Nanobody variants against a DUF6894 domain-containing protein

The target is a DUF6894 domain-containing protein from Hyphomicrobiales.

Target sequence: MPRFFFDTDDGNFRNLDDEGFELLSIEAARIEALDALPDMARNKLPAQDHRTYSVRVRDEAGTVVYSATLDLVGEWHIPRAGS

Starting nanobody binder, numbered sequentially along the chain: QLQLVESGGGLVQPGGSLRLSCEASGFTDDKRWRGWYRQAPGKQRELVAYIPRLQIPEYADSVKGRFTISRDNAKNTVYLQMNSLRPEDTAIYYCAKSDLDFDGGLLLYWGKGTPVTVSS

In silico complex, binder last:
Amino acid sequence: MPRFFFDTDDGNFRNLDDEGFELLSIEAARIEALDALPDMARNKLPAQDHRTYSVRVRDEAGTVVYSATLDLVGEWHIPRAGS
Amino acid sequence: QLQLVESGGGLVQPGGSLRLSCEASGFTDDKRWRGWYRQAPGKQRELVAYIPRLQIPEYADSVKGRFTISRDNAKNTVYLQMNSLRPEDTAIYYCAKSDLDFDGGLLLYWGKGTPVTVSS
Repeated sequence: MPRFFFDTDDGNFRNLDDEGFELLSIEAARIEALDALPDMARNKLPAQDHRTYSVRVRDEAGTVVYSATLDLVGEWHIPRAGS
Repeated sequence: QLQLVESGGGLVQPGGSLRLSCEASGFTDDKRWRGWYRQAPGKQRELVAYIPRLQIPEYADSVKGRFTISRDNAKNTVYLQMNSLRPEDTAIYYCAKSDLDFDGGLLLYWGKGTPVTVSS
């Protein structure tokens, strides 16, 4: 049964997964990685107009087999004081 | 407190059926990945079935066609319907759920397990 490790980075904290998940396939690991990204953004609201969230999936050999990134890019379309 | 509570295990004859339930409580997002693992005596724990947020379930080859995982989001409960049970399905069955911890790490949370025995 393959085991996959999910390393996360929310722009402030990087977490290296040393426990891992037993999953049925690499496609299952991809789906779980993609599912985590929006929740990372919801749980850690950006303090700035730019924030990058990422997940890297490693196999048991330590090889990165999948990764995904979510970039939040905000932009004002009006003049702002103090920006 | 984050909790996963399994129920529905027991003794059943070969060819019989059981339905396991797993209720989650204390999680902020109840729709994340849920799964069932099992561990027979002297064996490694193995994934049996899981259902991701997007609800396309997957099964281990050893249980395809016999087991069905389903989710009731209103009750925050996941079910494992086990049909055509065999002696080799004898194990402790554990519910598991993914979630993010405080530091943004993706973790797998575990229930205490419910025993299933299939024997004549």

All structures and binding effects described here are computed predictions, not laboratory measurements.

What does P52L, in the binder's CDR2, do to the starting design?

Result: The variant ranks better. Proline only grazes target I31, whereas leucine rests against both A28 and I31, probably covering this nonpolar part of the helix more fully. Contacts also shift elsewhere, including at binder R32 and W33. This variant becomes the parent, the design on which further replacements are made and judged.

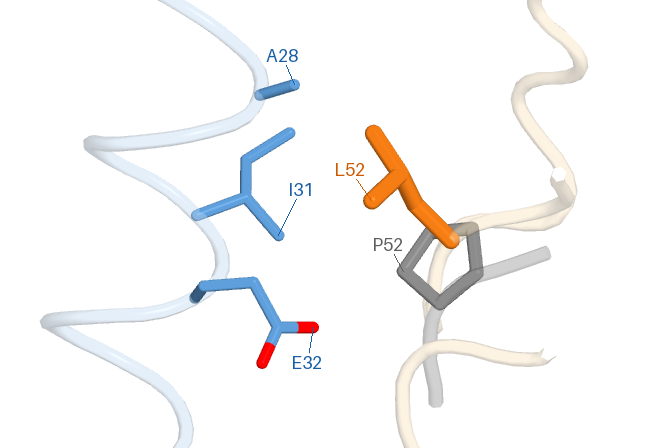
P52L beside target A28, I31 and E32, with the old side chain gray, the new one orange and target residues blue. Each close-up shows one of several predicted models, with close polar atoms joined by dashes; the text goes by what most predictions agree on, which may be fewer bonds.

How does W33K/I56M, spanning CDR1 and CDR2, compare with the parent?

Result: It ranks far worse. In the parent, binder W33 lies against target F21, L23 and E32, while I56 just brushes target I31. The variant cannot be placed reliably on the target, so its contacts are unknown. Losing the large aromatic ring is a plausible cause, but the replacements are not tested separately. Neither is kept.

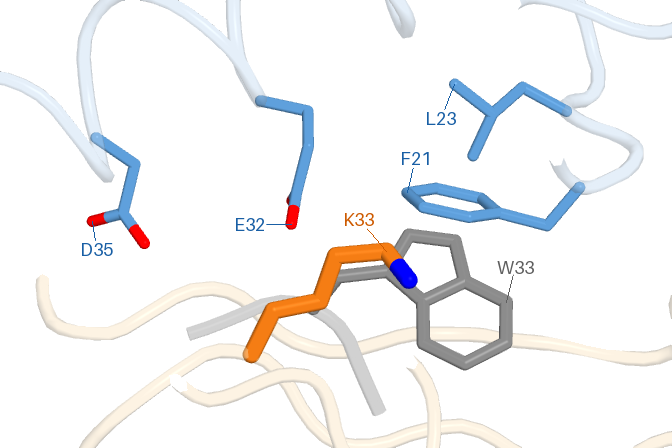
W33K with target F21, L23, E32 and D35.

What happens with K31S in CDR1?

Result: The modelled interaction gets weaker. Neither lysine nor serine keeps a consistent contact with the target, so there is no direct explanation. Nearby, binder W33 loses its contacts with target E32, which may indicate an indirect effect on the loop. The parent keeps K31.

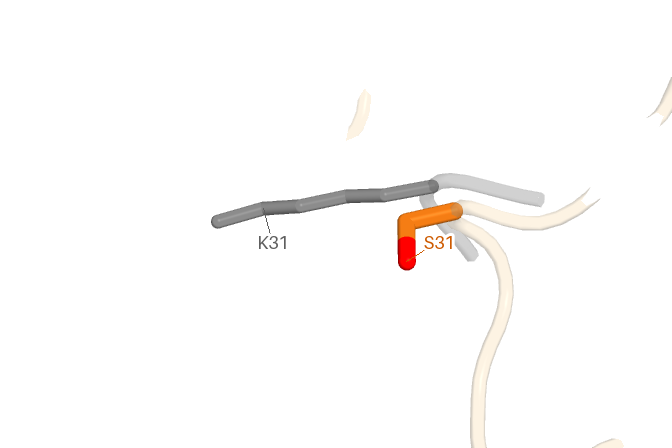
K31S, with no target residue near enough to be drawn.

Does L108M in CDR3 change the ranking?

Result: This variant is a poorer predicted binder. Both side chains touch target F21, but with methionine present, binder W33 no longer does. Branched leucine may fit this shared surface better than the more flexible methionine, and L108 stays.

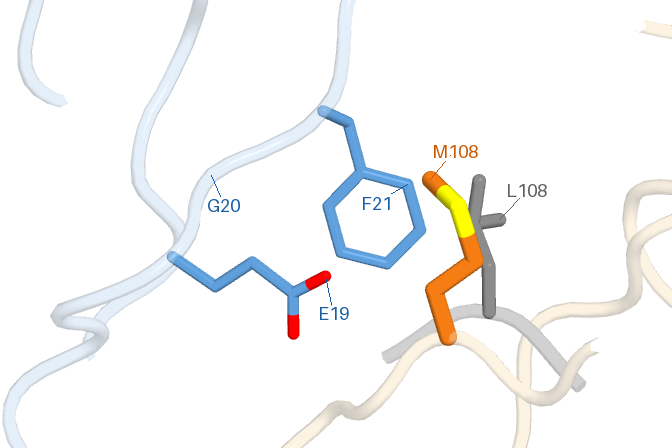
L108M near target E19, G20 and F21.

What is the effect of R32G in CDR1?

Result: The modelled interaction gets much weaker. Binder R32 forms salt bridges with target E32 and D39, lies along D35 and hydrogen bonds to its backbone. With glycine, no dependable bound arrangement emerges. A long, positive side chain seems important against this acidic helix face, and the parent retains it.

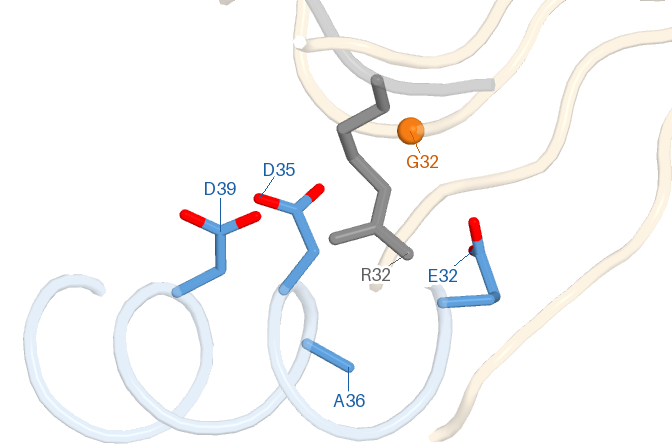
R32G facing target E32, D35, A36 and D39.

How does the CDR3 pair L100V/L106I fare?

Result: It ranks better. At binder position 100, leucine touches target D39 and M40, while valine touches A36 and D39. At 106, isoleucine keeps target F6 and trades F21 for T8 and A36. The intervening loop gains contacts with target N43 and K44, including a salt bridge from binder D103 to K44. Side chains that branch close to the backbone may seat the loop better, though neither replacement can be credited alone. Both join the parent.

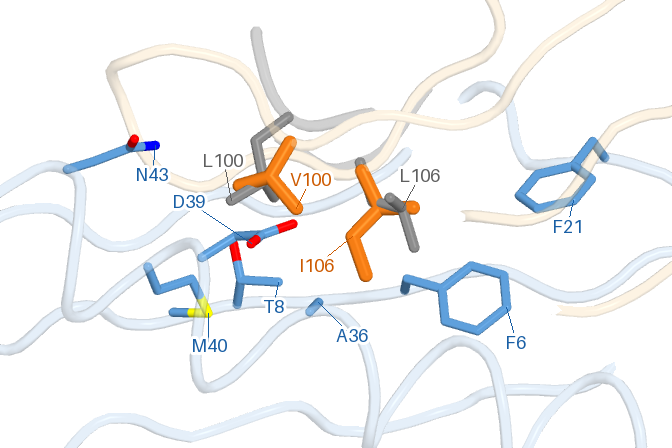
L100V/L106I among target F6, T8, F21, A36, D39, M40 and N43.

What follows from reversing a CDR3 charge with D103R?

Result: The ranking is about the same. Arginine preserves the contact with target F13 and gives up the salt bridge to K44, while binder F102 gains a backbone hydrogen bond to K44. The salt bridge therefore looks dispensable. The parent is unchanged.

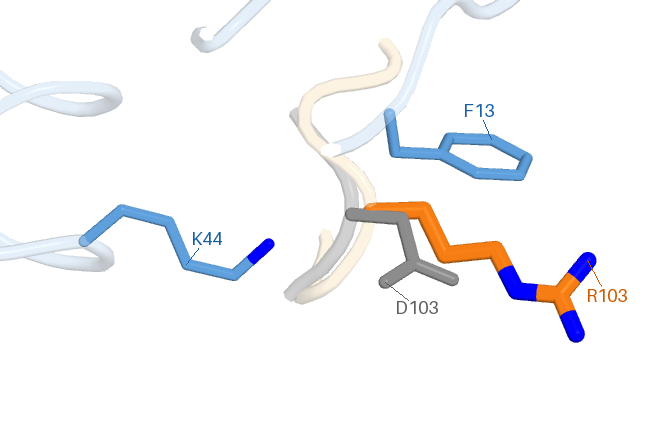
D103R with target F13 and K44.

How does G105R in CDR3 affect the design?

Result: The variant is a better predicted binder. Glycine scarcely reaches target T8 and N15, whereas arginine lies against F13 and N15 and hydrogen bonds to N15. The gain probably comes from reaching this target loop, as no salt bridge appears. G105R is carried forward.

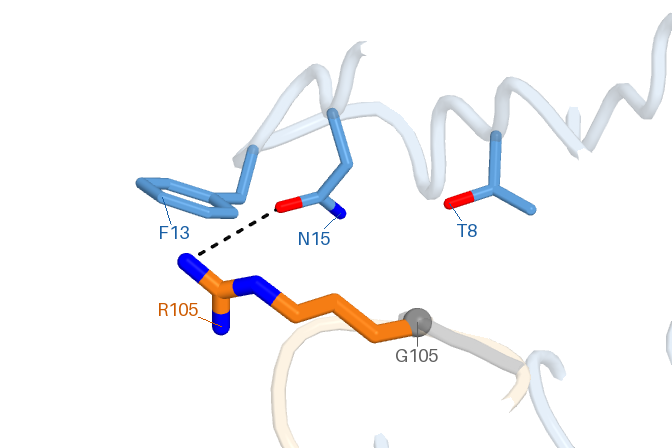
G105R beside target T8, F13 and N15.

What does D29N do in CDR1?

Result: The modelled interaction is essentially unchanged. Binder D29 sits near target D39, another negative charge, and neutral asparagine instead touches and hydrogen bonds to it. That apparently favorable chemistry may be offset by binder R105 losing contact with target F13. The parent stays as it is.

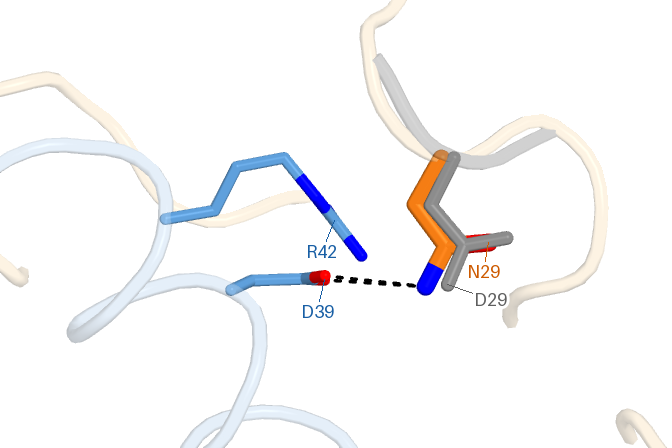
D29N near target D39 and R42.

Where does S98G, in CDR3, rank?

Result: It ranks worse than the parent. The serine hydrogen bonds to target E32, while glycine has no lasting contact, and binder W33 also loses touch with target F21. A small hydroxyl group appears useful here, so S98 stays.

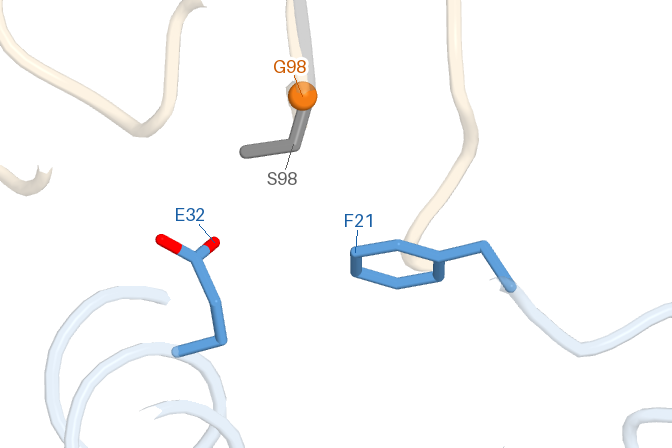
S98G with target F21 and E32.

What happens when CDR1 carries R32Y?

Result: This is a much poorer predicted binder. Tyrosine only skims target E32 and D35, losing arginine's salt bridges and its hydrogen bond to the helix backbone. Binder K31 picks up a salt bridge to target D39, but this apparently cannot substitute for a positive charge at position 32. The variant is dropped.

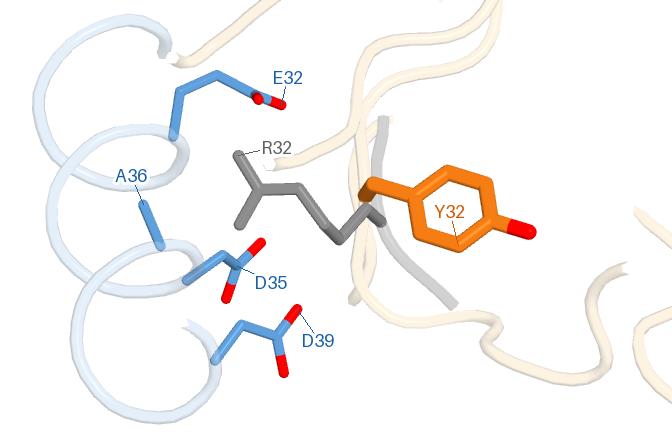
R32Y facing target E32, D35, A36 and D39.

How does D29N/S98R, in CDR1 and CDR3, compare?

Result: It ranks far worse. Binder N29 again hydrogen bonds to target D39. R98 touches target F21 and replaces serine's hydrogen bond to E32 with a salt bridge, while binder W33 loses its backbone hydrogen bond to E32. Since D29N alone makes little difference on this parent, S98R is the likely cause, perhaps because arginine is too bulky here. The pair is not adopted.

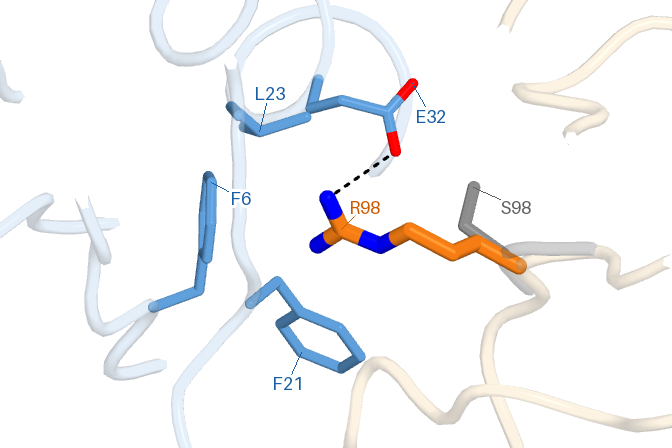
S98R among target F6, F21, L23 and E32.

What comes of Y59I/F102Q/G104Y, across CDR2 and CDR3?

Result: The modelled interaction becomes far weaker. In the parent, Y59 lightly touches target L24, F102 rests on target N43 and K44, and G104 makes a backbone hydrogen bond to target T8. The variant has no trustworthy placement on the target. Tyrosine at 104 might crowd the target strand, or glutamine might lose useful ring contacts, but the effects cannot be separated. None is kept.

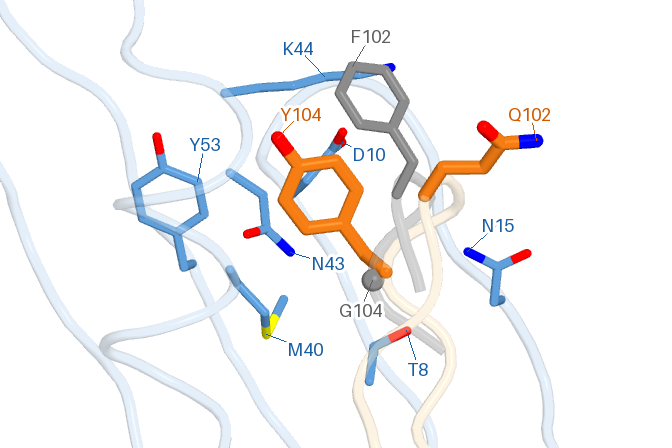
F102Q/G104Y with target T8, D10, N15, M40, N43, K44 and Y53.

Does D103G in CDR3 alter the prediction?

Result: It ranks about level with the parent. Glycine keeps the backbone hydrogen bond to target N15 but loses aspartate's contact with F13 and salt bridge to K44. As with D103R, the side chain here seems to matter little. The parent does not change.

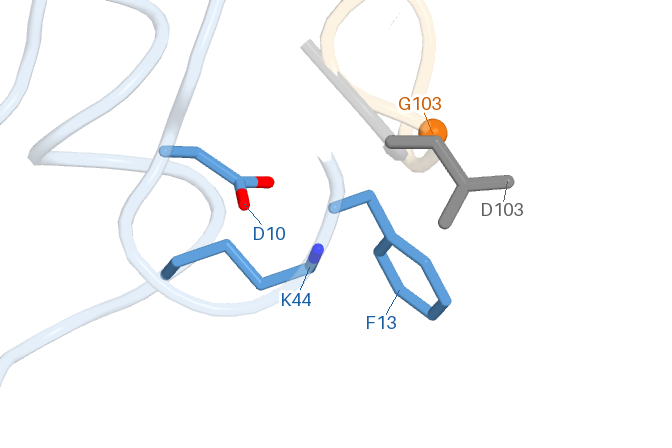
D103G near target D10, F13 and K44.

How does the CDR1 pair D29Y/R32Y perform?

Result: The variant ranks far worse. Y29 removes the like-charge pairing with target D39, touches D39 and R42, and hydrogen bonds to N43 and the D39 backbone. Y32 lies along target D35, A36 and D39 with hydrogen bonds of its own, but lacks arginine's salt bridges. R32Y alone also ranks far worse, suggesting that these neutral contacts cannot replace the charge pairing. Both replacements are discarded.

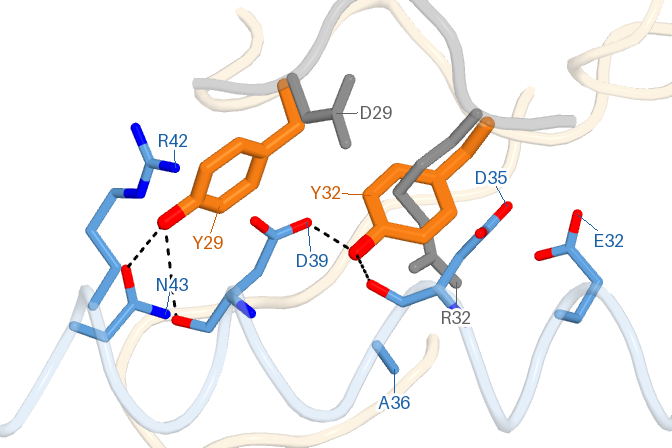
D29Y/R32Y along target E32, D35, A36, D39, R42 and N43.

What does D29N/I56T/D103R, with a replacement in each CDR, do?

Result: The modelled interaction gets stronger. N29 exchanges the like-charge pairing with target D39 for a hydrogen bond. R103 keeps the contacts with target F13 and N15 but loses the K44 salt bridge, and binder V100 gains a backbone hydrogen bond to target N43. Binder position 56 has no persistent contact before or after. D29N and D103R each change little alone, the latter on an earlier parent, and I56T is untested alone, so the source of the gain is unclear. All three are carried forward.

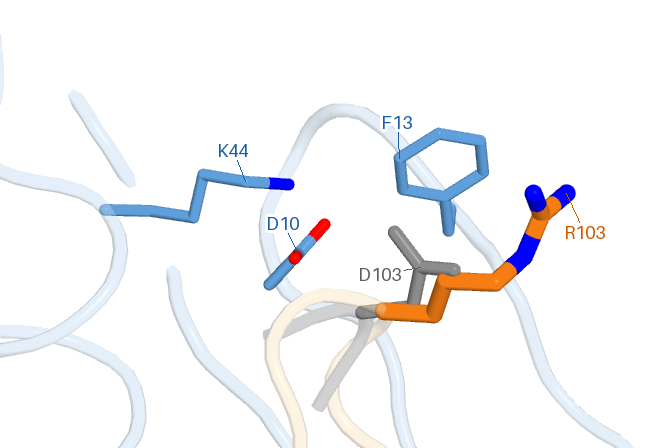
D103R beside target D10, F13 and K44.

How does W33Y/L54D/S98R, also spread over the three CDRs, fare?

Result: It is a far poorer predicted binder. Y33 keeps tryptophan's contacts with target F21 and L23 and adds E32, while D54 loses leucine's faint contact with target I31. R98 again touches target F21 and forms a salt bridge with E32 in place of serine's hydrogen bond, and binder Y37 loses its hydrogen bond to target E22. Crowding at 98 would fit the earlier S98R variant, though the other replacements may contribute. The parent stands.

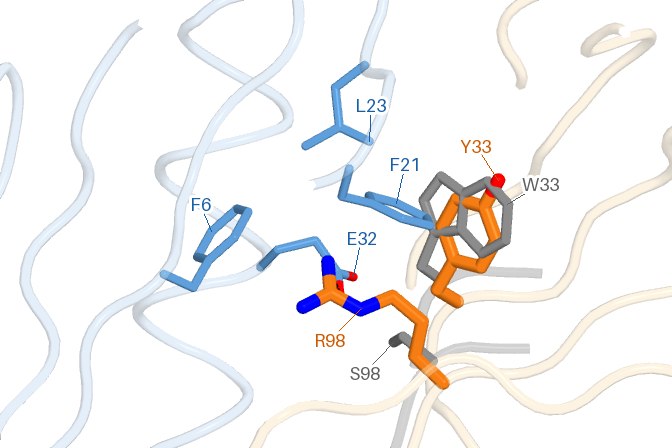
W33Y/S98R among target F6, F21, L23 and E32.

The best design overall is D29N/P52L/I56T/L100V/D103R/G105R/L106I. It ranks far better than the starting nanobody, and its interface is predicted with confidence.

Final sequence: QLQLVESGGGLVQPGGSLRLSCEASGFTNDKRWRGWYRQAPGKQRELVAYILRLQTPEYADSVKGRFTISRDNAKNTVYLQMNSLRPEDTAIYYCAKSDVDFRGRILLYWGKGTPVTVSS

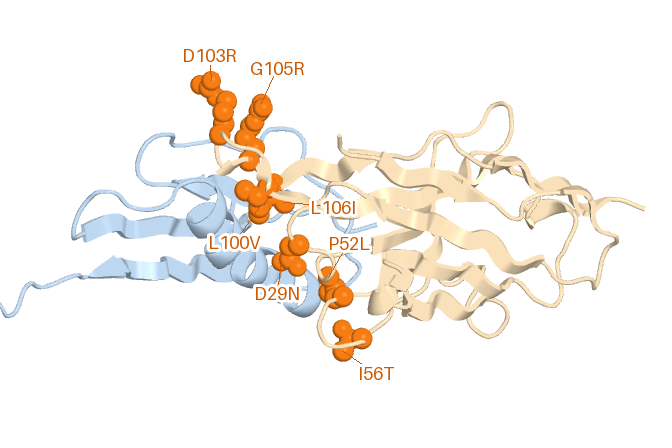
The whole final complex, with the target pale blue, the binder pale orange and side chains that differ from the start as orange spheres.

Against this target, the predictions most clearly favor arginine at binder position 32, facing the acidic helix residues E32, D35 and D39. Binder R53 also pairs with target D35. Beside this charged patch, they favor nonpolar and aromatic side chains: binder W33 and L108 over target F21, and L52 against target A28 and I31. Binder Y37, L47, Y50 and E58 meet the target loop from E22 to S25, though no variant tests them.

In CDR3, the predictions favor a small hydrogen-bonding serine at 98, the branched pair V100 and I106 against the target helix and strand, and an arginine at 105 that reaches target N15. Binder residues 102 to 104 contribute backbone hydrogen bonds, and position 103 accepts very different side chains. Binder N29, T56 and R103 show a benefit only as a set.

The replacements to avoid are glycine or tyrosine at binder position 32, glycine or arginine at 98, serine at 31 and methionine at 108. Changing binder W33, F102 or G104 also looks risky, although that evidence comes only from combined replacements. An added salt bridge or hydrogen bond does not by itself make a better predicted binder, particularly when it displaces contacts already in place.